# Nanobody variants against TPR repeat-containing protein 08

The target is TPR repeat-containing protein 08 from Orientia tsutsugamushi.

Target sequence: MLPLILISRIKYKPDLAEAYMNKGNVLNELGQHQEAIKKFNLAIKYKPGLIAPYIRDILKKLEMQ

Starting nanobody, numbered sequentially along the chain: EVQLVESGGGVVQPGGSLRLSCAASGFTFSDYYLYWYRQAAGIERELIASIADDGATQYVKSVKGRFTISRDNSENTMYLQMNSLRAEDTGLYYCATRRPFYIGRSSKRHWGQGTLVTVSS

All structures and binding outcomes here come from computed predictions of the interface, not from measurements.

## 1. Y59L

After Y59L, the binder is predicted to lose affinity relative to the starting design, which remains the current lead. Y59 in CDR2 makes a backbone hydrogen bond to target Q32, whereas the leucine candidate cannot be docked reliably. A backbone bond needs no particular side chain, so the tyrosine may help by holding this strand in position.

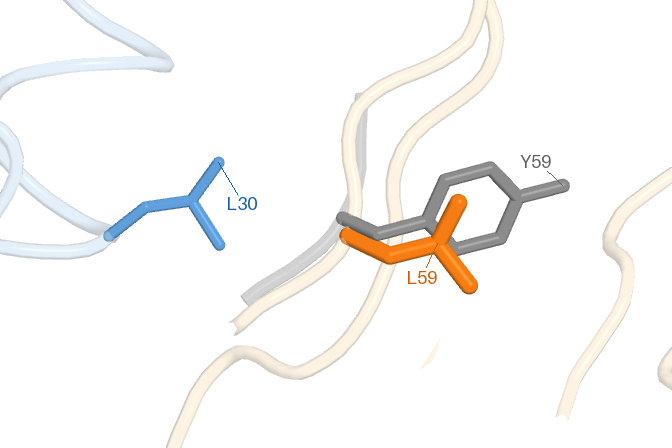
Y59L near target L30, with the old side chain in gray, the new one in orange and the target in blue. Dashes in these pictures mark polar contacts in a single prediction; the text counts only contacts that most of the models share.

## 2. P100L+F101L

Swapping in P100L+F101L is expected to leave a weaker binder than the current lead. In the lead's CDR3, P100 rests on target P14, while F101 lies against target E18, M21 and Y54 and makes a backbone hydrogen bond to N22. The candidate has no dependable pose, and we cannot separate the two effects.

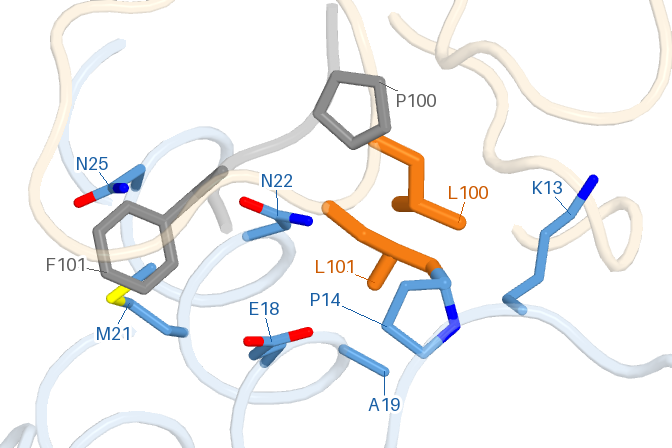
P100L+F101L with target K13, P14, E18, M21 and N22.

## 3. Y33T+P100L

Set against the current lead, Y33T+P100L is far inferior in predicted binding. It replaces both the CDR1 ring that leans on target N22 and the proline that meets target P14. Losing both supports could unsettle the loops, but the modelled complex is too uncertain to show what the new residues do.

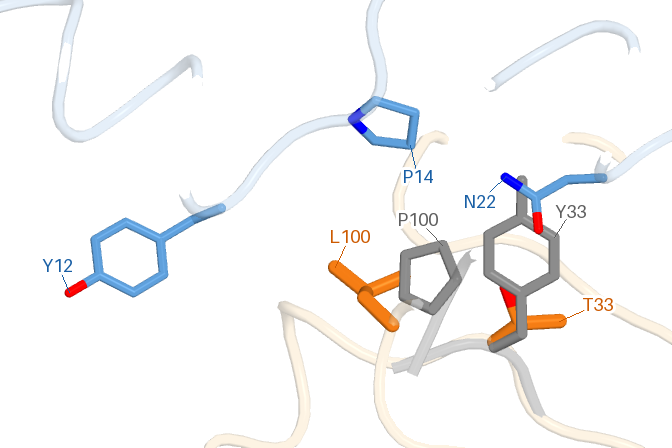
Y33T+P100L superimposed on the earlier design's pose, with target Y12, P14 and N22.

## 4. F101L+Y102T

After F101L+Y102T, the binder shows a computed gain in affinity and becomes the current lead. L101 gives up the phenylalanine's packing but keeps the backbone hydrogen bond to target N22. T102 loses the tyrosine's contacts with target Y12 and K13, including a hydrogen bond to the Y12 backbone, and sits against K11, P14 and E18.

Elsewhere, binder D31 gains a salt bridge to target K13. Smaller side chains may let the loop settle differently, though neither replacement can take the credit alone.

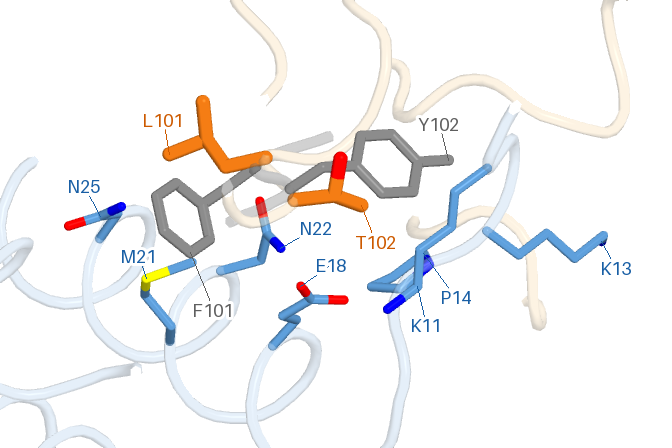
F101L+Y102T with target K11, K13, P14, E18 and N22.

## 5. Y33V+I103Y

Swapping in Y33V+I103Y is predicted to weaken binding greatly. In the current lead, Y33 contacts target N22, and I103 in CDR3 nestles against target L50, I51 and Y54 while also touching E18 and making a backbone hydrogen bond to it. Tyrosine may be too bulky for that hydrophobic patch, or valine too short to reach N22. Without a trustworthy pose, both remain conjecture.

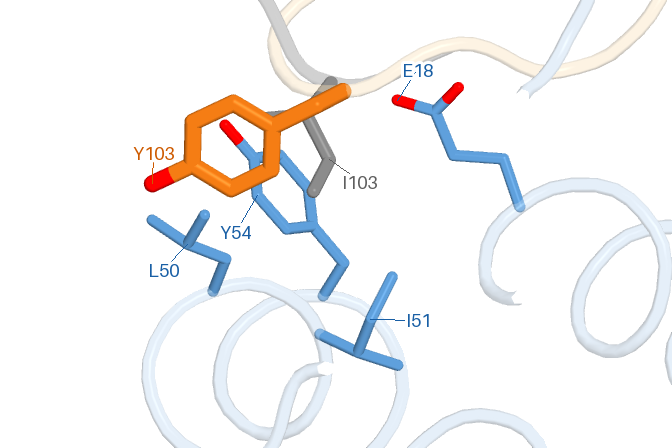
I103Y overlaid on the earlier design's pose, with target E18, L50, I51 and Y54.

## 6. L101H+I103A

Compared with the current lead, L101H+I103A has inferior modelled binding. H101 keeps the backbone bond to target N22 and adds contact with M21. A103 keeps the backbone bond to target E18 but loses all of the isoleucine's packing. A methyl group cannot cover the same hydrophobic surface, which plausibly explains the loss, although the histidine may contribute.

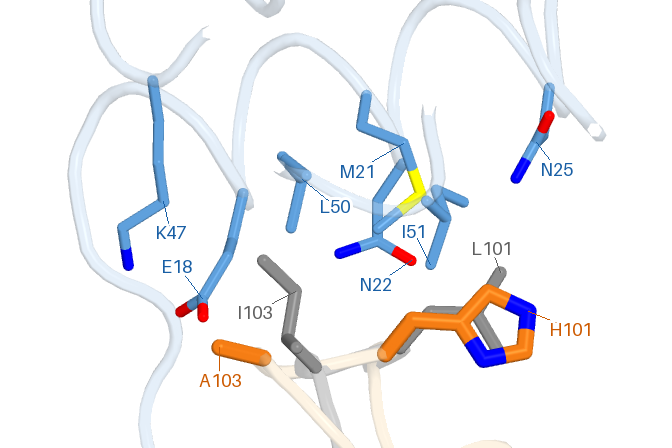
L101H+I103A with target E18, M21, N22, L50 and I51.

## 7. P100G+R105E

After P100G+R105E, the binder is expected to suffer a large loss in affinity. The current lead sets P100 against target P14 and R105 against target I10, but the candidate finds no convincing placement. Glycine loosens the CDR3 backbone and glutamate reverses a charge, so either could be responsible.

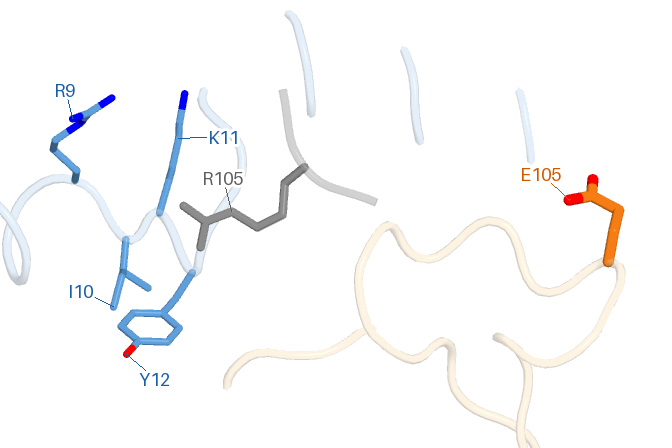
R105E placed on the earlier design's pose, with target R9, I10, K11 and Y12.

## 8. R109L

Swapping in R109L leaves an about equally good binder by prediction, and the current lead stays. The salt bridge from this CDR3 arginine to target E29 disappears, leucine finds no lasting partner, and binder T102 loses touch with target K11. The bridge seems dispensable here, perhaps because framework Y37 also hydrogen-bonds to that glutamate.

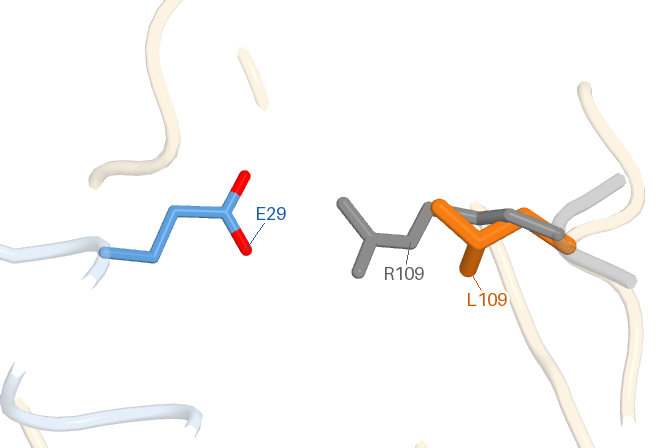
R109L beside target E29.

## 9. Q58W

The Q58W candidate, set against the current lead, is computed to bind far more weakly. Q58 in CDR2 lies on V26 and L27 of a target helix. A hydrophobic side chain might seem suitable there, yet tryptophan yields no reliable complex. Its fused rings may simply be too broad for the space.

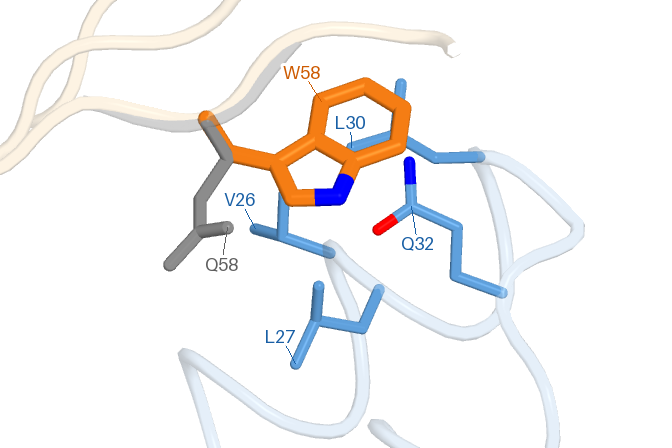
Q58W superimposed on the earlier design's pose, with target V26, L27, L30 and Q32.

## 10. S50I

After S50I, predicted affinity falls far below that of the current lead. S50 in CDR2 only grazes target V26, and with isoleucine the binding orientation becomes uncertain. Light contact need not mean spare room: a larger, branched side chain could crowd the target helix or the binder's own neighbouring residues.

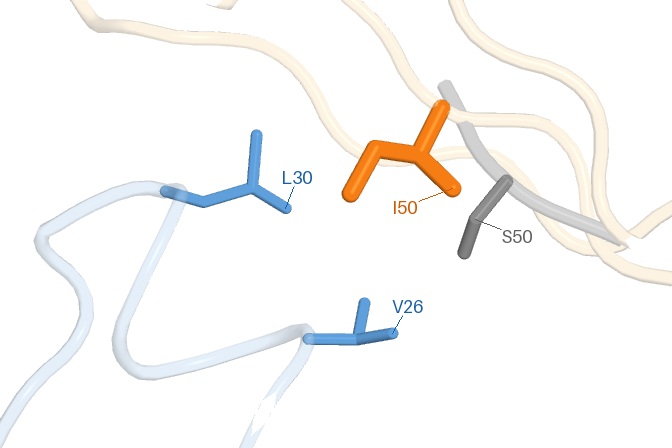
S50I with target V26 and L30.

## 11. P100A

Swapping in P100A is expected to leave a much weaker binder. The proline that meets target P14 is the only residue changed, so the loss belongs to this position. With no well-defined pose for the candidate, we can only infer that alanine fails to make up for the ring's packing or its restraint on CDR3.

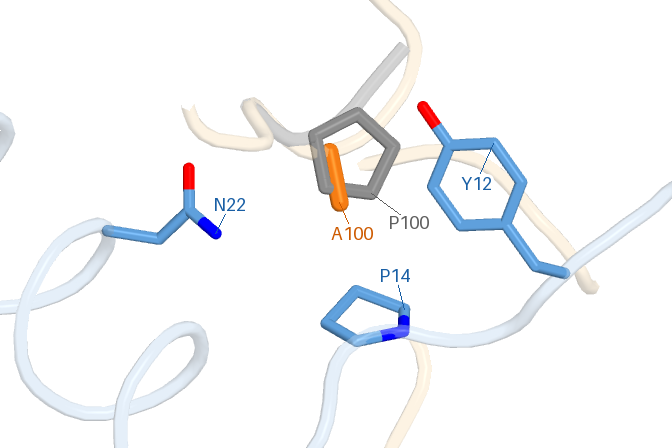
P100A with target Y12, P14 and N22.

## 12. A56D+L101M

Against the current lead, A56D+L101M is superior in predicted binding, and both replacements carry forward. A56 has no persistent contact with the target, whereas D56 forms a salt bridge to target K23, and binder D54 now pairs with that lysine too. M101 keeps the backbone bond to target N22, while binder T102 parts from target K11. The acidic CDR2 pair is the likeliest explanation, although its effect is not separated from the methionine's.

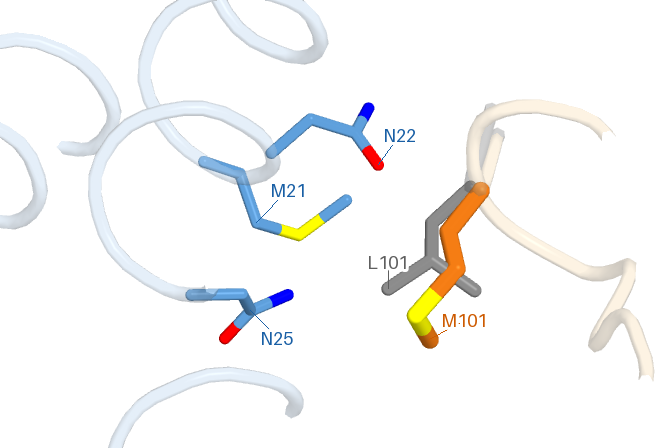
L101M with target M21, N22 and N25.

## 13. M101F+T102P

After M101F+T102P, the binder shows a modelled loss in affinity relative to the current lead. F101 adds packing against target M21, I51 and Y54, but P102 keeps only target E18 and lets go of P14. Next door, binder I103 loses its backbone bond to target E18 and its packing on E18 and I51. Proline may distort the loop, or phenylalanine may compete with I103 for the same patch.

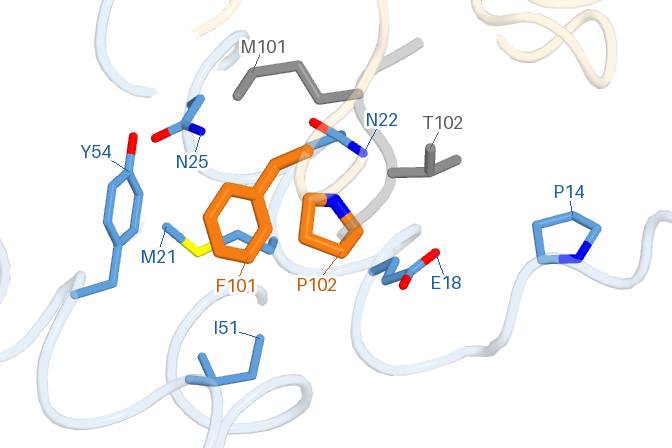
M101F+T102P with target P14, E18, M21, I51 and Y54.

## 14. Q58Y

Swapping in Q58Y is predicted to give a stronger binder, which becomes the current lead. Tyrosine retains the glutamine's contacts with target V26 and L27 and extends to K23. A single flat ring probably suits these aliphatic side chains, including the lysine's hydrocarbon stem, without the width of tryptophan.

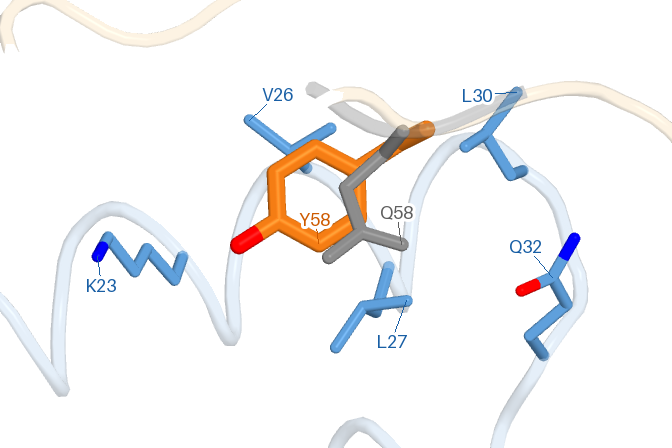
Q58Y with target K23, V26, L27, L30 and Q32.

## 15. Y58P+T102S

Set beside the current lead, Y58P+T102S is inferior in computed binding. P58 touches target L30 in place of K23, V26 and L27, and binder D56 stops packing against K23. S102, lacking threonine's methyl group, loses target P14 and merely brushes E18. Both loops shed contact, so the cost may be shared.

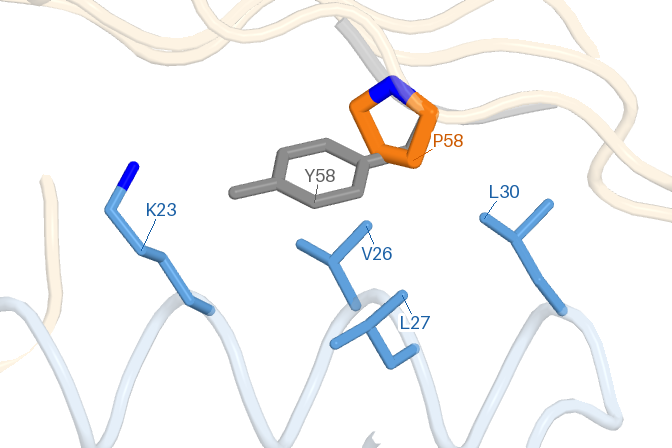
Y58P with target K23, V26, L27 and L30.

## 16. Y58F+P100R

After Y58F+P100R, predicted affinity is about level with the current lead, which is retained. F58 covers target K23, V26 and L27 just as tyrosine does, suggesting that the ring matters more than the hydroxyl.

R100 only skims target N22, and both it and binder T102 are out of contact with target P14, while binder I103 picks up target L50. Proline at 100 is therefore replaceable in this setting, though the contacts do not explain why arginine is tolerated.

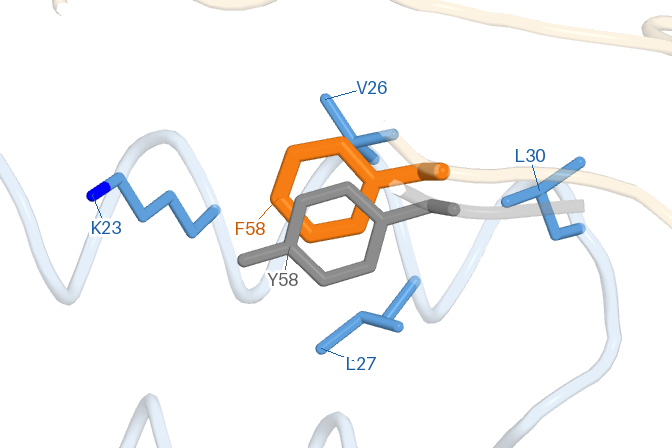
Y58F with target K23, V26, L27 and L30.

## 17. Y35V+R109N

Swapping in Y35V+R109N is expected to leave a far weaker binder than the current lead. Y35 in CDR1 lightly touches target V26 and R109 pairs with target E29, but neither new residue holds a contact. Binder R98 takes over the E29 bridge, while P100 and T102 lose target P14 and I103 loses target I51.

Since R109L is tolerated, suspicion falls on Y35V, which may remove a support for CDR3. An effect specific to asparagine remains possible.

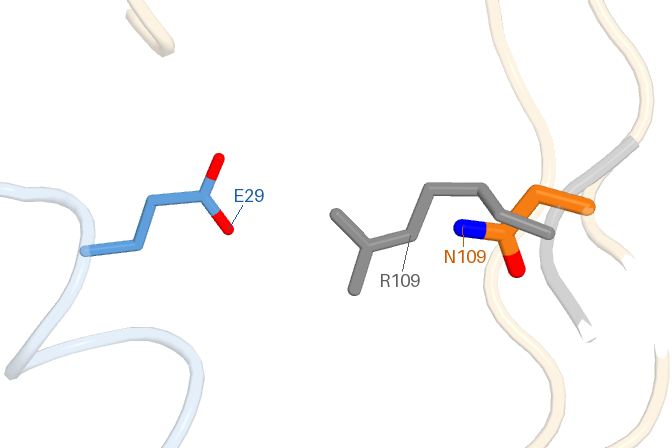
R109N beside target E29.

## The final design and what the target favors

The best design is candidate 14, which carries A56D+Q58Y+F101M+Y102T relative to the start. It is predicted to bind far better than the starting nanobody, with moderate confidence in the modelled interface.

Final sequence: EVQLVESGGGVVQPGGSLRLSCAASGFTFSDYYLYWYRQAAGIERELIASIADDGDTYYVKSVKGRFTISRDNSENTMYLQMNSLRAEDTGLYYCATRRPMTIGRSSKRHWGQGTLVTVSS

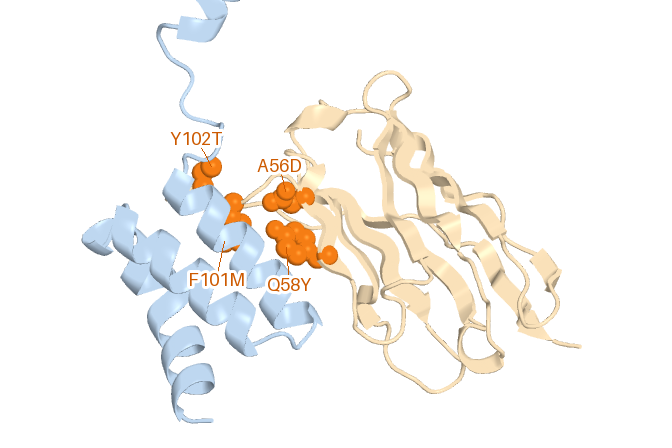
The whole final complex, with the target in pale blue, the binder in pale orange and the side chains that differ from the start as orange spheres.

In CDR2, the predictions favor a single aromatic ring at 58, lying across target K23, V26 and L27, with aspartates at 54 and 56 pairing with K23. They also favor keeping the small serine at 50 and the tyrosine at 59. Binder Y33 covers target N22 and V26, and framework Y37 and L47 meet the helix around target E29 and L30.

In CDR3, the favored arrangement preserves the backbone hydrogen bonds from 101 to target N22 and from 103 to target E18. Isoleucine at 103 reaches target I51 and Y54, while proline at 100 and a compact threonine at 102 meet target P14. Methionine or leucine at 101 appears in the improved candidates, though always alongside another replacement. The salt bridge from binder R109 looks optional.

The predictions argue most directly against tryptophan at 58, isoleucine at 50, leucine at 59 and alanine at 100. Paired replacements also suggest caution about shrinking binder Y33 or Y35, changing the size of I103, putting glycine or leucine at 100, or introducing proline at 58 or 102.